# Editing a minibinder against a DUF5615 domain-containing protein

The target was a DUF5615 domain-containing protein from Bryobacterales.

Target sequence: MLTLLDENLPHSLRRLLKGHDVRTAAYQGWAGLTNGALLKAAEDAGFEVIVTADRGIRYQQNRRNSRVALIVLSDNDESVITSNADAILAAMRMAQPGAIVWVDLTE

Starting binder: SIEKYLEKLLKRARKDTKDIVEKAKEKKLSEEKLMLRLSKLLVNFGVKAEKEMKKRGLSEKEIKEKLAEFLSKLQEIIEEIVEEAQ

Backbone model:
């Protein structure tokens, strides 16, 4: 899936999400966008999934009735994310268009 | 048949979703905690469905198609129950 990483996530996650075309918001030139602007930019560019630790983006996804799936991480710490890449991959694999799937990275 | 297995799984998931939503309302859980529990349910049932299809020897193409249909139905069930509880 064409996947966007929010700017606050560690870049190492790109390598860990094997089997997906993973781009960072910074590489797209979208660093510093509000949640609504980021979601719109991702939709317009054909992204299927956004991975983020910003819980607020779900309100924009709902308000816009967006088909972009959201993977919402409970933690953005690099060591925690690295240790839990399989849980993130499972959530991405099970996410349907417009779904919001939360990943609890605590324990 | 795989179709019967998946239908049983959806019936079980419906029961489990109702239980989670009812307990969340009773305990006044935050929206975040509710969504975390429902997300775990969705992923766990999806993994279970995928594993059974692999065990039965379905092709990767068939698994992808049937899994997408299963998860779409499950998402609808979850949304329906959450909406009814509000």
């Amino acid at each position: 899936m064409l996947t966007l990483l929010d700017e606050n996530l560690p870049h190492s996650l790109r390598r860990l999400l094997k089997g997906h075309d993973v781009r960072t918001a910074a590489y797209q030139g979208w660093a510093g966008l509000t949640n609504g602007a980021l979601l719109k930019a991702a939709e317009d560019a054909g992204f299927e999934v956004i991975v983020t630790a910003d819980r607020g983006i779900r309100y924009q996804q709902n308000r816009r009735n967006s088909r972009v799936a959201l993977i919402v991480l409970s933690d953005n710490d690099e060591s925690v994310i690295t240790s839990n890449a399989d849980a993130i991959l499972a959530a991405m694999r099970m996410a349907q268009p417009g779904a919001i799937v939360w990943v609890d990275l605590t324990e | 048949s795989i179709e019967k297995y998946l239908e049983k799984l959806l019936k079980r998931a419906r029961k489990d979703t109702k239980d989670i939503v009812e307990k969340a309302k009773e305990k006044k859980l935050s929206e975040e905690k509710l969504m975390l529990r429902l997300s775990k349910l969705l992923v766990n049932f999806g993994v279970k469905a995928e594993k059974e299809m692999k065990k039965r020897g379905l092709s990767e193409k068939e698994i992808k198609e049937k899994l997408a249909e299963f998860l779409s139905k499950l998402q609808e069930i979850i949304e329906e129950i959450v909406e009814e509880a509000q």

All structures and binding effects described here were predicted by computation, not measured in a laboratory.

## 1. S39M

The predicted binding outlook for S39M was strongly negative. In the binder's second helix, S39 had rested against the target's strand residues V101 and W102, hydrogen bonding to the W102 backbone. The mutant could not be placed reliably, probably because methionine needs more room and lacks serine's hydroxyl.

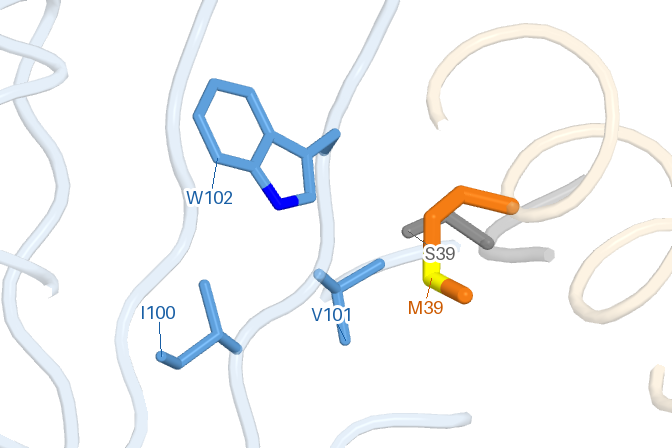
Close-up of S39M near target I100, V101 and W102, with the old side chain gray, the new one orange and target residues blue. Only one of the repeated predictions is pictured each time, with dashes for its possible hydrogen bonds; the text counts only contacts that most of the models share.

## 2. L42W

L42W reduced predicted target engagement. On helix 2, leucine had leaned on the target's M94; tryptophan hydrogen bonded to that residue's backbone and reached Q96. Binder V47 lost M94 while E50 gained it, suggesting that the large ring disturbed the surrounding fit.

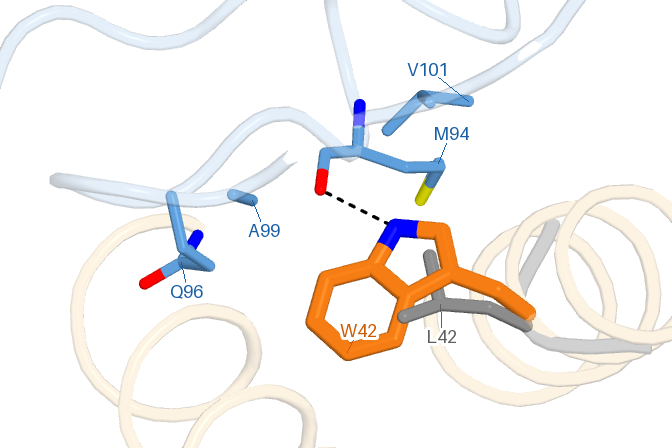
L42W beside target M94, Q96, A99 and V101.

## 3. G46P and L71I

Swapping in G46P and L71I left a far weaker predicted binder, with no dependable docking arrangement. G46 had grazed the target's M94, while L71, on helix 3, had lain against M94 and Q96. A proline distorting helix 2 was the likelier culprit, though the edits were not separated.

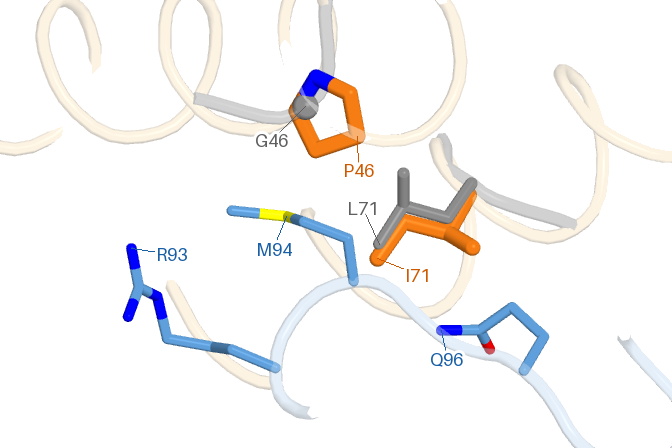
G46P and L71I laid onto the parent's pose, near target R93, M94 and Q96.

## 4. V47Y

The V47Y mutant was predicted to bind about as well as the parent sequence. Tyrosine kept valine's contact with the target's M94 and added A90. This part of helix 2 apparently had room for a ring but gained little from it.

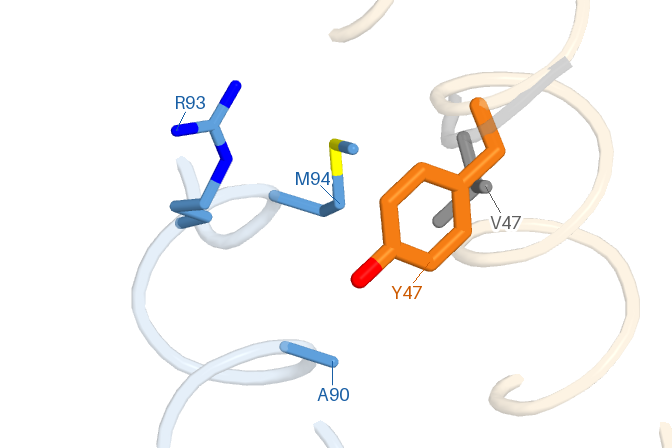
V47Y with target A90, R93 and M94.

## 5. M35Q and S72N

The computed outlook for M35Q with S72N was positive, and this mutant became the parent sequence. On helix 2, glutamine lay against the target's W102 as methionine had; on helix 3, asparagine only brushed Q96, like serine before it. Binder L36 picked up the target's S74. These small changes did not clearly explain the gain, and neither edit could be credited alone.

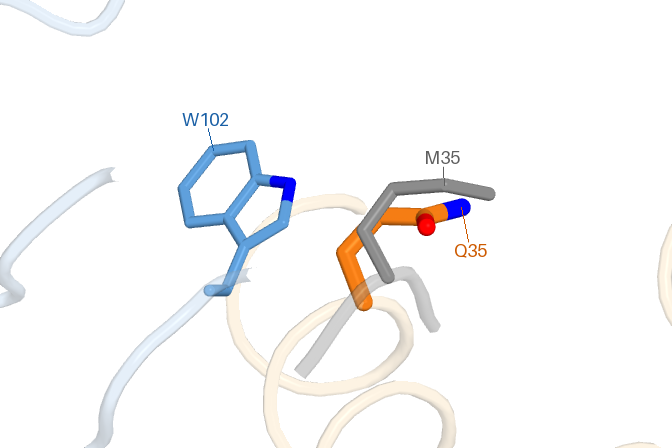
M35Q next to target W102.

## 6. Q35N and S39N

Together, Q35N and S39N sharply reduced predicted engagement, leaving the binder's position uncertain. Both original residues had touched the target's W102. Shortening Q35 may have weakened that contact, but enlarging S39 again seemed the greater liability: even a polar replacement might not fit so close to the target's backbone.

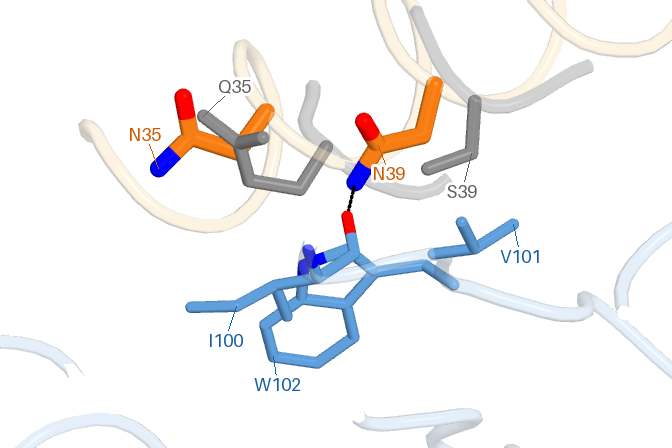
Q35N and S39N near target I100, V101 and W102.

## 7. E32Q and V43Y

Introducing E32Q and V43Y gave a much weaker binder in the predictions, and no convincing complex. On helix 2, E32 had contacted the target's W102 and formed a salt bridge with R55, while V43 had nestled among A90, A91 and M94. Losing the charge, crowding that hydrophobic patch, or both could have been responsible.

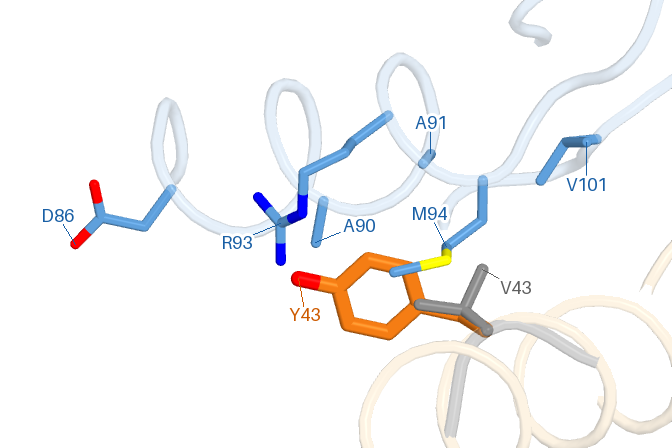
V43Y laid onto the parent's pose, near target A90, A91, M94 and V101.

## 8. L71N

The L71N mutant was a weaker predicted binder than the parent sequence. Asparagine still met the target's M94 and Q96, but an amide is presumably a poorer partner for methionine than leucine is. Farther away, binder E31 lost its salt bridge to R58 and L36 lost S74, although E50 settled against the target's R93.

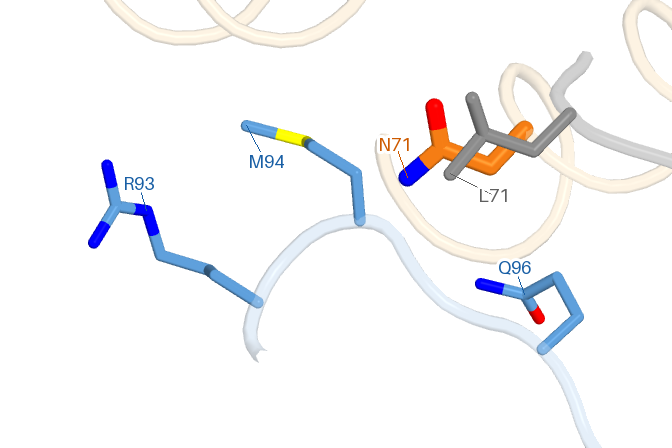
L71N with target R93, M94 and Q96.

## 9. V43I and L71M

For V43I with L71M, the modelled outlook was negative. Isoleucine kept the target's A91 but exchanged A90 and M94 for V101. Methionine preserved leucine's contacts with M94 and Q96, while binder L36 lost S74. The altered shapes may have shifted the helices, though the cost could not be assigned to either edit.

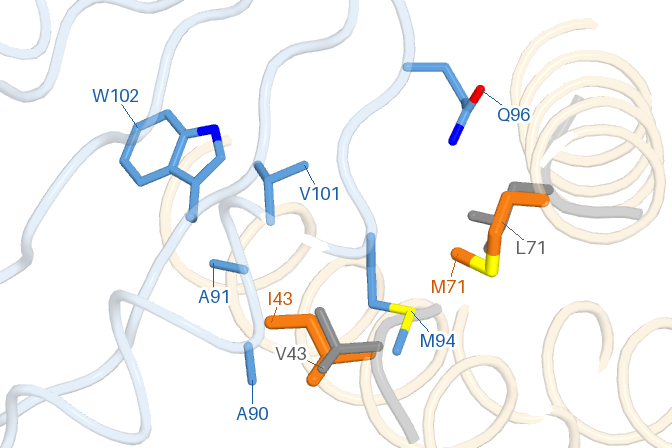
V43I and L71M among target A90, A91, M94, Q96 and V101.

## 10. L36F

L36F improved predicted engagement and was carried into the parent sequence. On helix 2, leucine had been touching the target's S74, W102, V103 and D104; phenylalanine kept them all and reached R55. The broad ring probably filled this site better, and aromatic faces pair well with arginine. The salt bridge to the target's R58 also passed from binder E31 to E32.

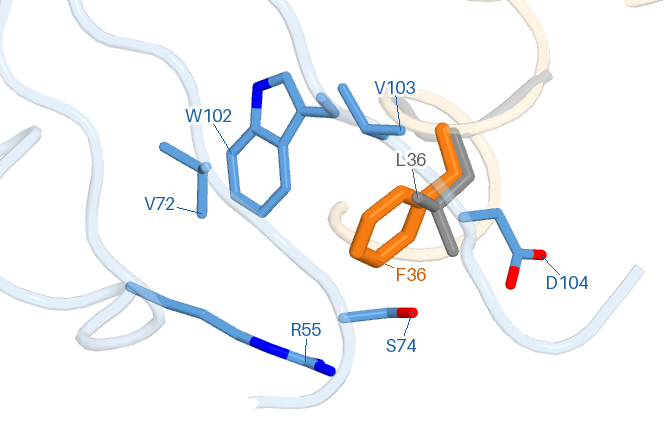
L36F surrounded by target R55, S74, W102, V103 and D104.

## 11. L42Y and E69I

Swapping in L42Y and E69I left predicted binding about the same, so the parent sequence stayed. L42 by now only skimmed the target's M94; tyrosine pressed against it and hydrogen bonded to its backbone. Position 69, on helix 3, made no lasting target contact either way. As with tryptophan, a hydrogen bond from position 42 came with no net benefit.

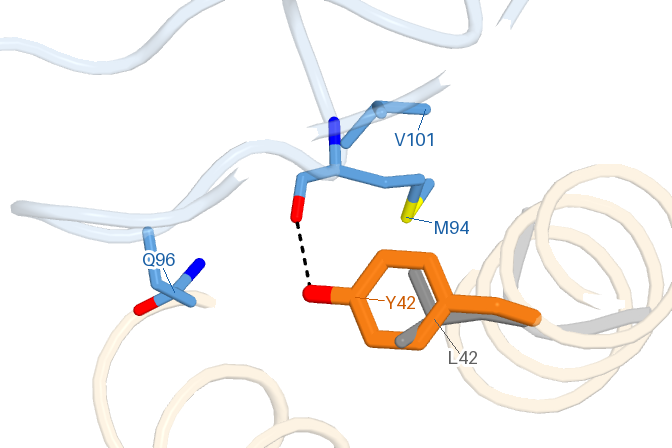
L42Y beside target M94, Q96 and V101.

## 12. V47I and A68S

The mutant carrying V47I and A68S was essentially level with the parent sequence in computed binding. V47 had only brushed the target's R93 and M94, whereas isoleucine sat firmly against M94. On helix 3, serine turned alanine's glancing contact with the target's Q96 into a hydrogen bond. Binder E50 lost M94, perhaps offsetting these additions.

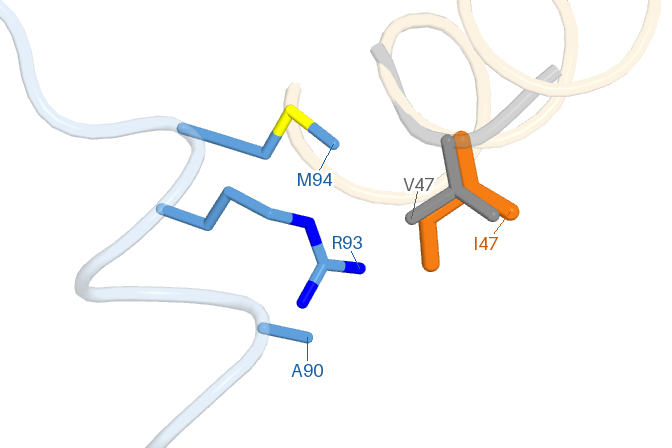
V47I near target A90, R93 and M94.

## 13. F36N and L71M

The predicted outlook for F36N with L71M was very poor. Of the target residues around F36, asparagine retained only W102, giving up R55, S74, V103 and D104. M71 still met the target's M94 and Q96. Removing the ring probably did most of the damage, although L71M had also appeared in an earlier weakened mutant.

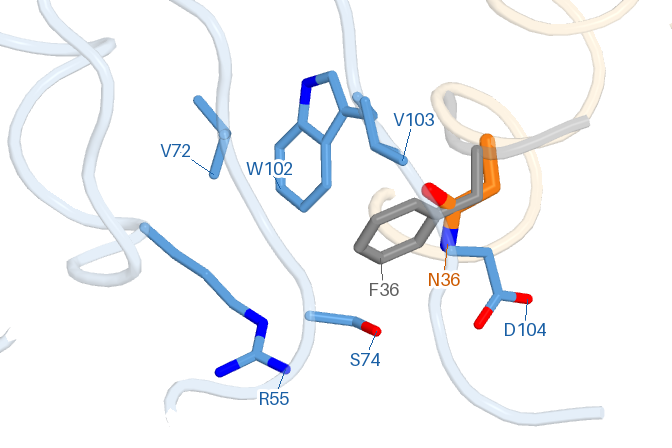
F36N with target R55, S74, W102, V103 and D104.

## 14. S39Q and L42Y

Predicted engagement fell steeply with S39Q and L42Y, and no trustworthy binding mode emerged. Since L42Y had been tolerated beside the target's M94 in mutant 11, suspicion fell on S39Q. Glutamine was probably too long for serine's snug place against the target's V101 and W102.

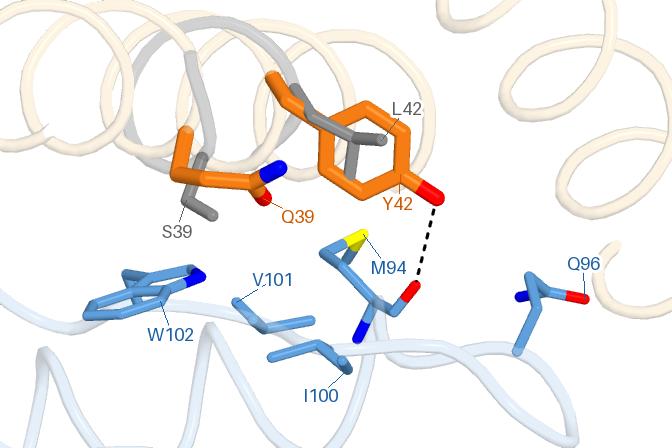
S39Q and L42Y near target M94, Q96, V101 and W102.

## 15. A13G

Substituting A13G gave a roughly equal predicted binder. Neither residue at this helix 1 position had any persistent contact with the target. Glycine generally destabilizes helices, but no such cost was evident here.

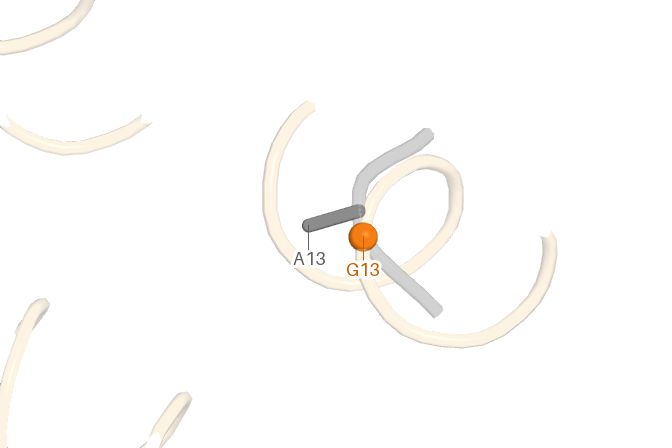
A13G, with no target residue close enough to draw.

## 16. V43I and E50D

The V43I and E50D mutant was expected to bind much like the parent sequence and was not kept. Isoleucine traded the target's A90 for V101, this time retaining M94 along with A91. The shorter aspartate preserved the salt bridge to the target's R93 but lost M94. Binder E60 also paired with R93, while K54 brought a like charge close, so the effects may have cancelled.

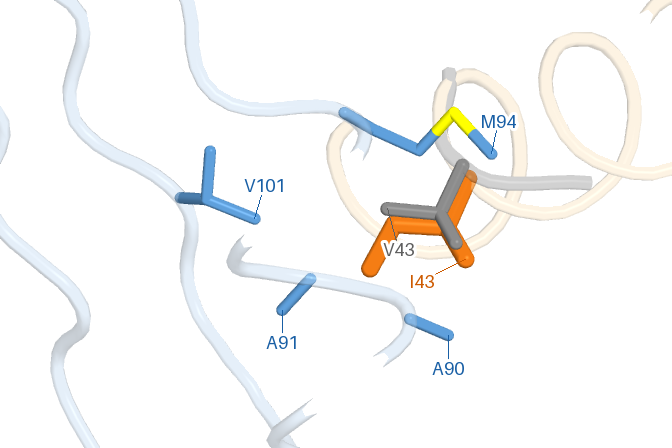
V43I among target A90, A91, M94 and V101.

## What the predictions favored

The best design was mutant 10, carrying M35Q, L36F and S72N. Its predicted binding was far better than the starting binder's, with a confidently modelled interface.

Final binder: SIEKYLEKLLKRARKDTKDIVEKAKEKKLSEEKLQFRLSKLLVNFGVKAEKEMKKRGLSEKEIKEKLAEFLNKLQEIIEEIVEEAQ

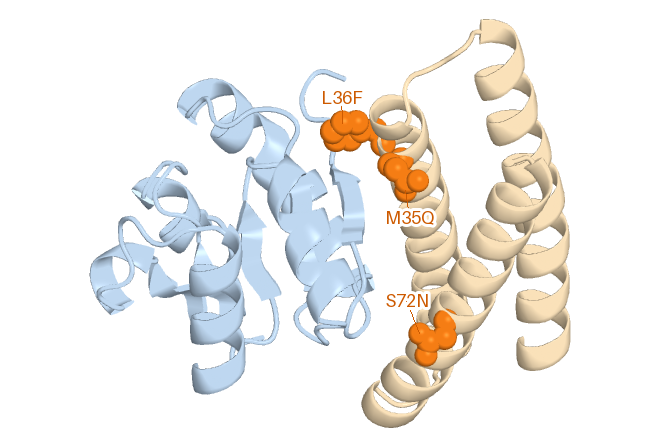
The final complex, with the target pale blue, the binder pale orange and side chains changed from the start as orange spheres.

The predictions favored a binder whose second helix fitted closely around the target's W102. That meant an aromatic ring at binder position 36, glutamine at 35 (supported only together with S72N), and a small serine at 39, hydrogen bonded to the W102 backbone. Around the target's M94, they favored compact hydrophobic side chains: V43, with isoleucine sometimes tolerated, and L67 and L71 from helix 3. Acidic residues flanked these patches, binder E32 pairing with the target's R55 and R58, and E50 with R93, though neither charge was tested alone.

The clearest things to avoid were a larger residue at binder position 39, tryptophan at 42, and asparagine at 36 or 71. Proline at 46 and tyrosine at 43 were suspect, but appeared only in paired edits. Extra contacts from positions 42, 47 and 68 brought no predicted gain.